User: The target, a Streptomyces GIY-YIG nuclease family protein, is: MTDDGRTALYRLFDEEGRLLYVGVTSNPSKRWSFHKRKKAWWPLVRIREIEWYLSRTEALTMEAQEIATKRPLHNADRGWQYLLRPEVVVSSSGFVPPTRGTTKLPVPSRRDLQELEQAVQTVQEQRSSGSSAAPHVELPARDERIETRRAFGLAQEKISSVFGVTTLRFSWWELGHKEPSGWDRLAYVRALEAMARVVERRMASDS

The starting antibody Fv is: VH: EVQLVESGGNLVQPGGSLRLSCEVSGFNISKYEMSWVRQAPGQGLEWLSIILDDGDVDYAESVKDRFTISRPDSKNTLYLQMNSLRAEDTGTYFCARAGFSGDTFTYVWGQGTTVTVSS VL: DIQMTQSPSSLSASVGDRVTITCQASQDILNWLNWYQQKPGKAPKLLIYGASNLATGVSSKFSGSGSGTHFTLTISSLQPEDIATYYCQQYYTPQGSFGGGTKVEIK

What is the site like?

Advisor: It is mostly helical, with Leu168, Trp172 and Leu175 offering nonpolar surface beside positively charged Arg169 and Lys178. Antibody residues are marked heavy or light and numbered sequentially along each chain; unmarked residues are the target's. Every structure and change in binding here is predicted, not measured.

User: What do light Trp32→Tyr and light Gly96→Ser do?

Advisor: The tryptophan rests against Ser171 and Leu175; the glycine has no steady contact. Predicted affinity is higher, and this becomes the working design. The tyrosine keeps Leu175 and hydrogen-bonds to Gln156, while the serine gains no partner. That bond may help, though neither replacement is isolated.

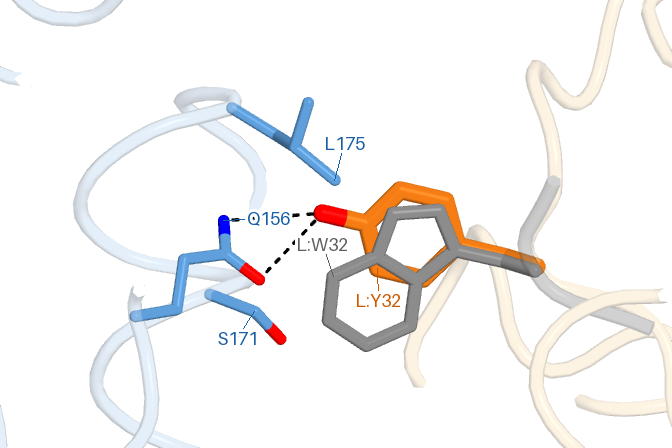
Light Trp32→Tyr overlaid near Gln156, Ser171 and Leu175, with the old side chain gray, the new orange and the target blue. Here and below, any dashes link polar atoms that lie close in one sampled model; some don't hold up in repeat predictions, and the text doesn't count them.

User: And heavy Glu33→Gly with heavy Leu52→Val?

Advisor: The glutamate hydrogen-bonds to Thr166 and touches Leu168; the leucine meets Arg169, Trp172 and Lys178. This round is computed to be unfavorable and is dropped. Glycine only grazes Leu168 and valine keeps just Trp172, so the smaller residues probably leave gaps.

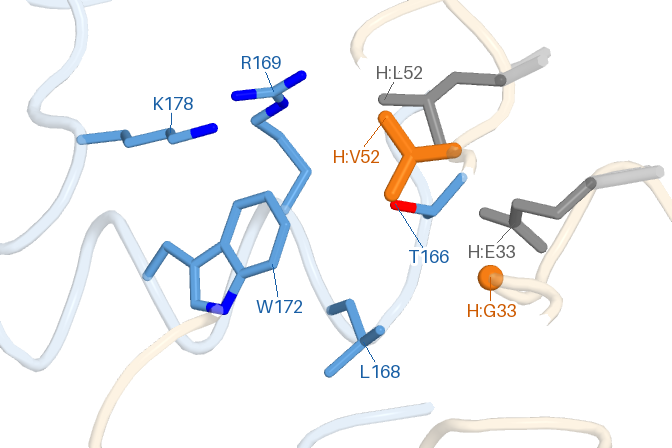
Heavy Glu33→Gly and Leu52→Val near Thr166, Arg169 and Trp172.

User: What about heavy Leu52→Arg with light Pro94→Glu?

Advisor: Both original residues contact Trp172 and Lys178. Predicted affinity is far lower, so both stay. No reliable pose emerges, but new charges may suit the tryptophan's ring poorly.

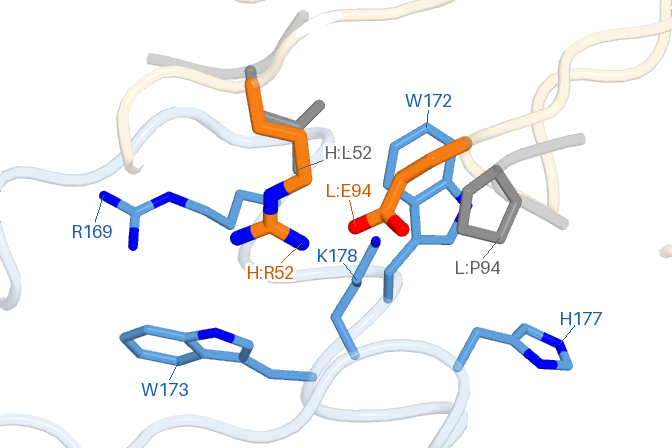
Heavy Leu52→Arg and light Pro94→Glu on the earlier pose, near Trp172 and Lys178.

User: Heavy Lys31→Ser, Asp56→Tyr and Phe100→Ile together?

Advisor: The lysine brushes Thr166, the aspartate pairs with Lys178, and the phenylalanine lies against Thr167. The variant is expected to be a much weaker binder and is discarded. Its placement is uncertain; losing the salt bridge is one possible cause.

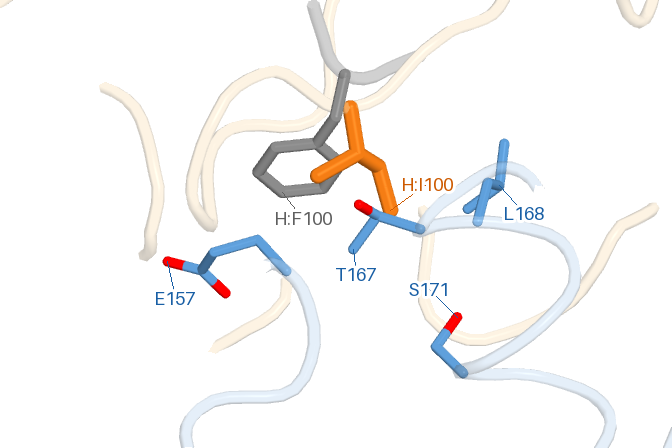
Heavy Phe100→Ile on the earlier pose, near Thr167 and Leu168.

User: How does light Pro94→Gln fare?

Advisor: The proline sits against Trp172, His177 and Lys178. Replacing it is computed to be strongly unfavorable, so it remains. Glutamine keeps only Trp172, and heavy Asp58 loses its salt bridge to Lys178. The rigid ring probably shapes light CDR3 to this surface.

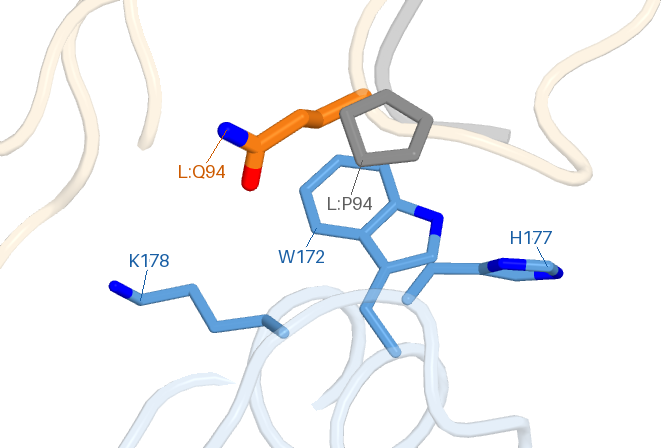
Light Pro94→Gln beside Trp172, His177 and Lys178.

User: And heavy Asp56→Glu with light Tyr32→Phe and light Tyr92→Phe?

Advisor: The aspartate pairs with Lys178, while the tyrosines hydrogen-bond to Gln156 and Arg142, respectively. Predicted affinity is much lower, and the working design stands. No dependable pose results, though removing both hydroxyls plausibly costs those hydrogen bonds.

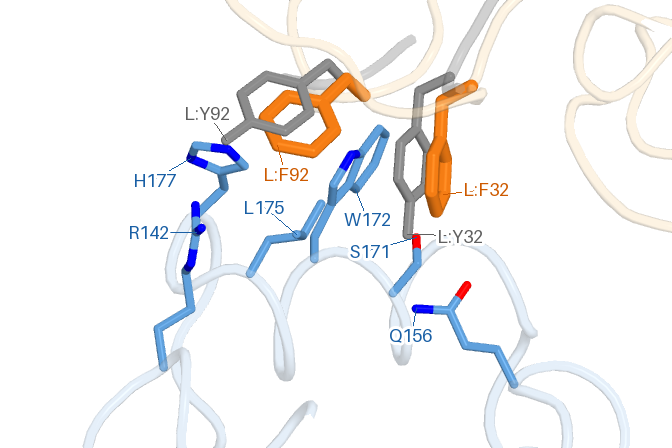
Light Tyr32→Phe and Tyr92→Phe on the earlier pose, near Gln156 and Arg142.

User: What about heavy Asp54→Gln?

Advisor: This CDR2 aspartate forms a salt bridge with Arg169. The replacement is computed to be favorable and is kept. Glutamine still lies against Arg169, which now pairs with heavy Asp56. This acidic loop may have a charge to spare.

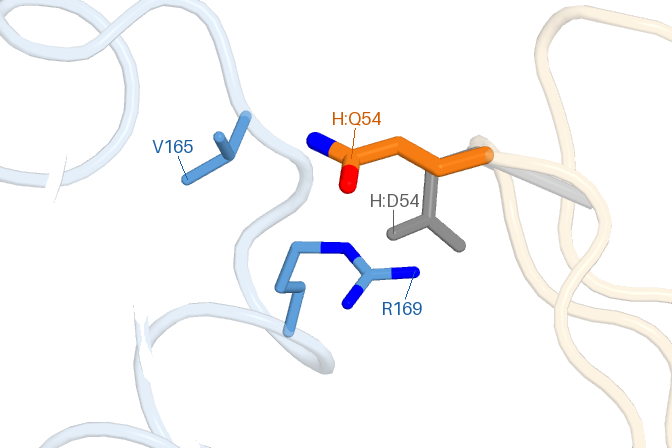
Heavy Asp54→Gln overlaid near Val165 and Arg169.

User: And light Ala55→Gln?

Advisor: This CDR2 alanine has no lasting target contact. A much weaker binder is expected, so alanine stays. The pose moves, but glutamine gains no partner, and the contacts do not explain the loss.

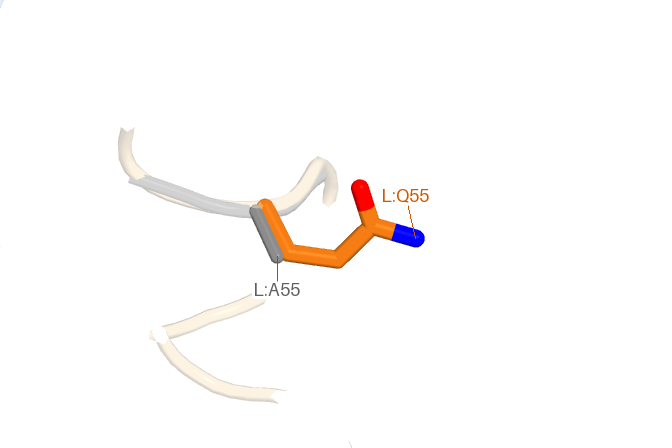
Light Ala55→Gln overlaid, with no target residue nearby.

User: What does light Thr93→Asn do?

Advisor: The threonine leans on His177. Predicted affinity is far lower, and the replacement is dropped. Asparagine still meets His177 in a shifted pose, leaving the cause unclear.

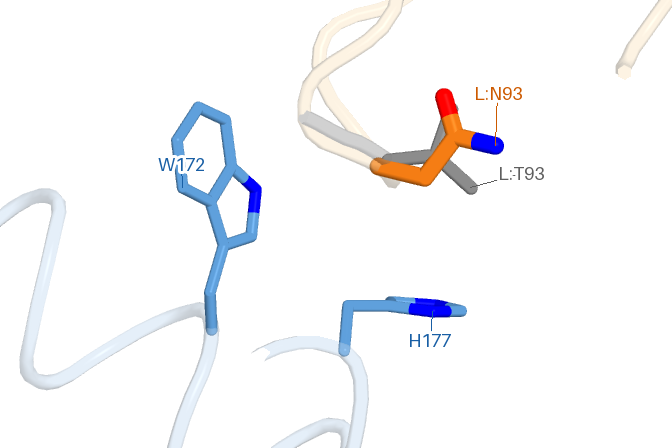
Light Thr93→Asn beside Trp172 and His177.

User: Heavy Asp53→Leu?

Advisor: The aspartate hydrogen-bonds to the backbone of Thr166 and pairs with Arg169. This round is computed to be strongly unfavorable and is set aside. There is no trustworthy pose, but leucine can make neither polar interaction, which likely matters.

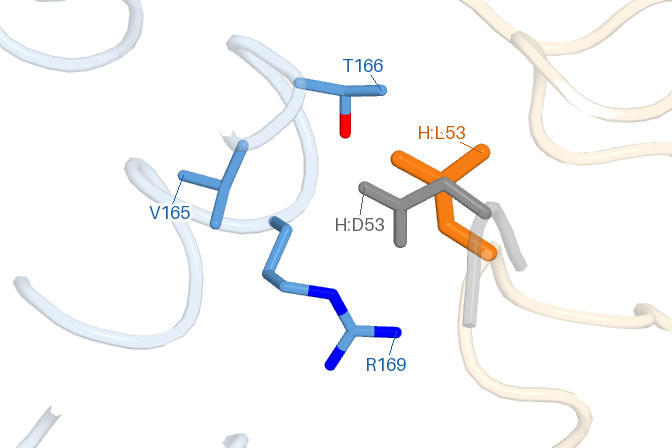
Heavy Asp53→Leu on the earlier pose, near Thr166 and Arg169.

User: How about heavy Glu33→Leu with light Tyr91→Arg?

Advisor: The glutamate hydrogen-bonds to Thr166, and the tyrosine's backbone to Trp172. Predicted affinity is much lower, so neither replacement is kept. With no settled pose, either the lost glutamate or an added positive charge near this basic site could be responsible.

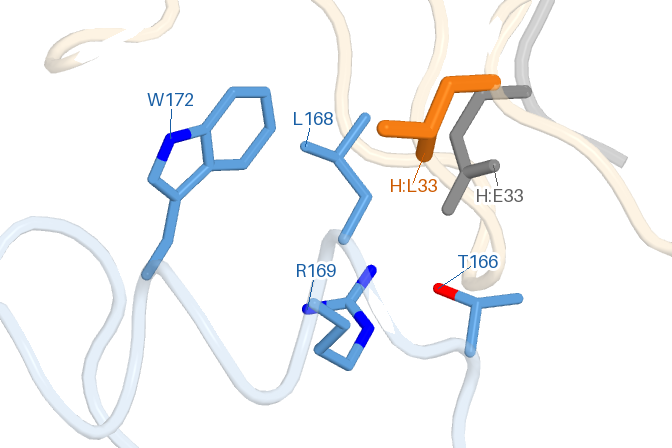
Heavy Glu33→Leu on the earlier pose, near Thr166 and Leu168.

User: And heavy Leu52→Gln, Ala98→Pro and Phe100→Tyr?

Advisor: In the working design, the leucine touches Arg169 and Trp172, the alanine nothing steadily, and the phenylalanine Thr167 and Leu168. The variant is expected to be a stronger binder, and all three carry forward. Glutamine keeps both contacts and hydrogen-bonds to Lys178, proline grazes Leu168, and tyrosine meets Glu157 and Thr167. Heavy Asp103 also gains a salt bridge to Lys158. The added polar contacts may help, but no single replacement can take the credit.

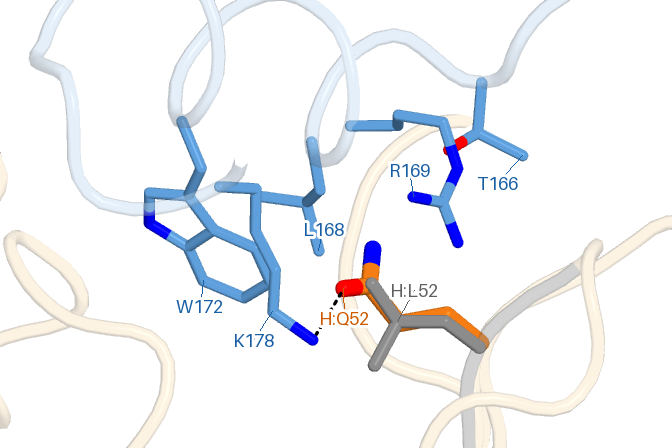
Heavy Leu52→Gln overlaid near Arg169, Trp172 and Lys178.

User: What about heavy Gln52→Asp with heavy Tyr100→Phe?

Advisor: The glutamine spans Arg169, Trp172 and Lys178; the tyrosine touches Glu157 and Thr167. Computed to be strongly unfavorable, the pair is dropped. Aspartate pairs with both basic residues but leaves Trp172, as does heavy Ile50, and phenylalanine loses Glu157. The new salt bridges apparently cannot repay the lost packing.

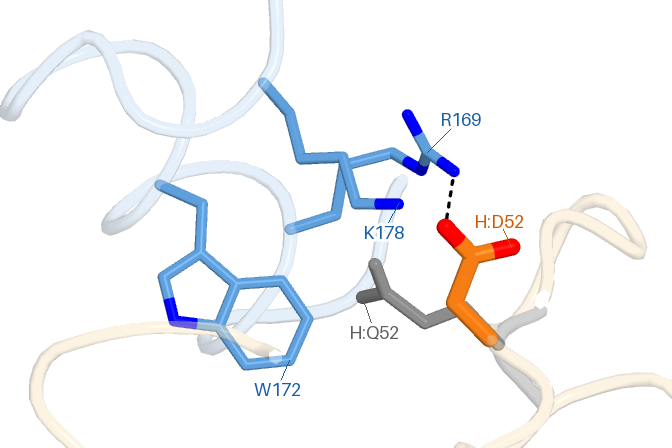
Heavy Gln52→Asp overlaid near Arg169, Trp172 and Lys178.

User: And heavy Gln52→Ser?

Advisor: The glutamine lies along Arg169 and Trp172 and bonds to Lys178. It stays, because predicted affinity with serine is far lower. Serine bonds to Arg169 and touches Trp172 but misses Lys178, and light Tyr91 and Tyr92 lose their backbone bonds to Trp172. It is probably too short.

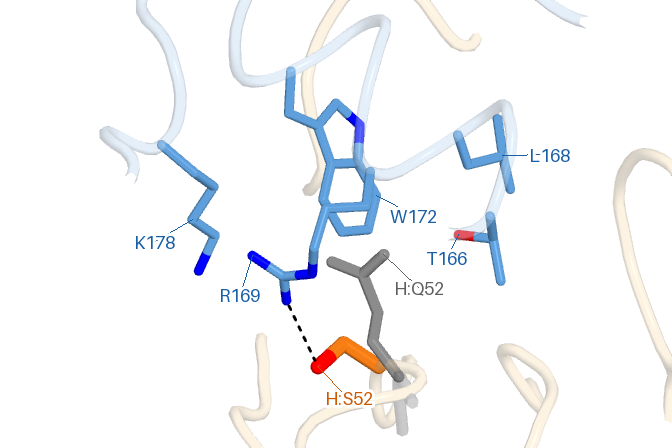
Heavy Gln52→Ser near Arg169, Trp172 and Lys178.

User: What does light Tyr32→Phe do alone?

Advisor: The tyrosine bonds to Gln156 and touches Leu175. A weaker binder is expected, so tyrosine remains. Phenylalanine meets Ser171 and Leu175 but loses the Gln156 bond, suggesting that the hydroxyl contributes.

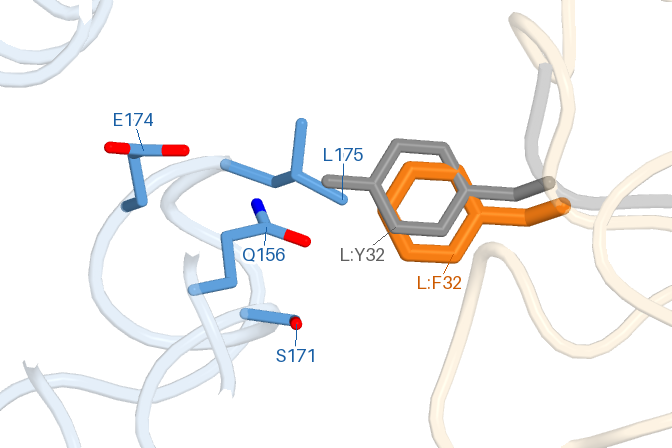
Light Tyr32→Phe near Gln156, Ser171 and Leu175.

User: And light Tyr32→Phe with light Thr93→Ser?

Advisor: The tyrosine contacts Gln156 and Leu175, the threonine His177. Predicted affinity is much lower, and neither replacement is kept. The Gln156 bond disappears again, and serine only skims Trp172 and His177. The larger loss hints that threonine's methyl group supports the fit.

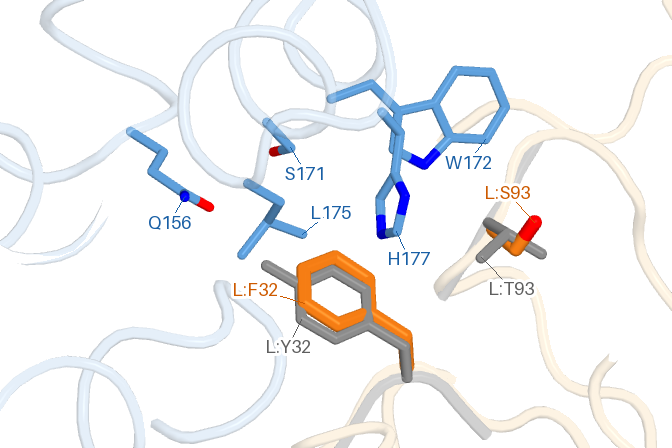
Light Tyr32→Phe and Thr93→Ser overlaid near Gln156, Leu175 and His177.

User: How about light Tyr49→Phe?

Advisor: This framework tyrosine has no steady target contact. Predicted affinity is essentially unchanged, and the working design stands. Phenylalanine also finds no partner, so this hydroxyl probably matters little.

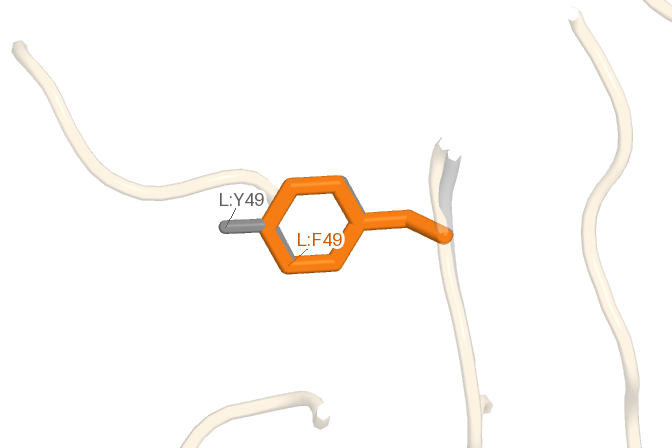
Light Tyr49→Phe overlaid, with no target residue nearby.

User: Which design is best overall?

Advisor: It carries heavy Leu52→Gln, Asp54→Gln, Ala98→Pro and Phe100→Tyr, plus light Trp32→Tyr and Gly96→Ser. Its modelled interface is confident, and its predicted affinity is far higher than at the start.

Its sequence is: VH: EVQLVESGGNLVQPGGSLRLSCEVSGFNISKYEMSWVRQAPGQGLEWLSIIQDQGDVDYAESVKDRFTISRPDSKNTLYLQMNSLRAEDTGTYFCARPGYSGDTFTYVWGQGTTVTVSS VL: DIQMTQSPSSLSASVGDRVTITCQASQDILNYLNWYQQKPGKAPKLLIYGASNLATGVSSKFSGSGSGTHFTLTISSLQPEDIATYYCQQYYTPQSSFGGGTKVEIK

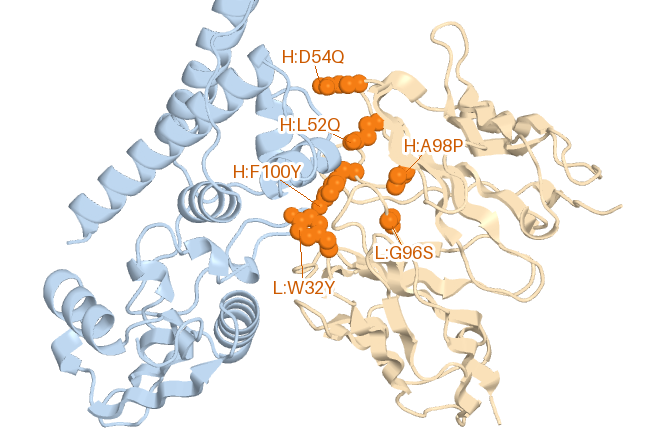
The final complex, with the target pale blue, the antibody pale orange and the changed side chains as orange spheres.

User: What does this target want from a binder?

Advisor: The predictions favor close packing around Trp172, supplied by heavy Ile50, heavy Gln52 and light Pro94, with backbone hydrogen bonds from light Tyr91 and Tyr92. Heavy position 52 seems to need an uncharged side chain with reach, since every variant with a shorter or charged residue there fares worse.

Around that core, they favor acids at heavy 53, 56 and 58 facing Arg169 and Lys178, with neutral glutamine at heavy 54. Heavy Glu33 bonds to Thr166, light Tyr32 to Gln156 and light Tyr92 to Arg142, while heavy Tyr100 and Asp103 reach Glu157 and Lys158. Several of these preferences rest on contacts or combined replacements alone.

The predictions argue against stripping the interface tyrosines' hydroxyls, making heavy 53 nonpolar, disturbing light Thr93 or Pro94, putting glutamine at light 55, or trading Trp172 packing for extra salt bridges.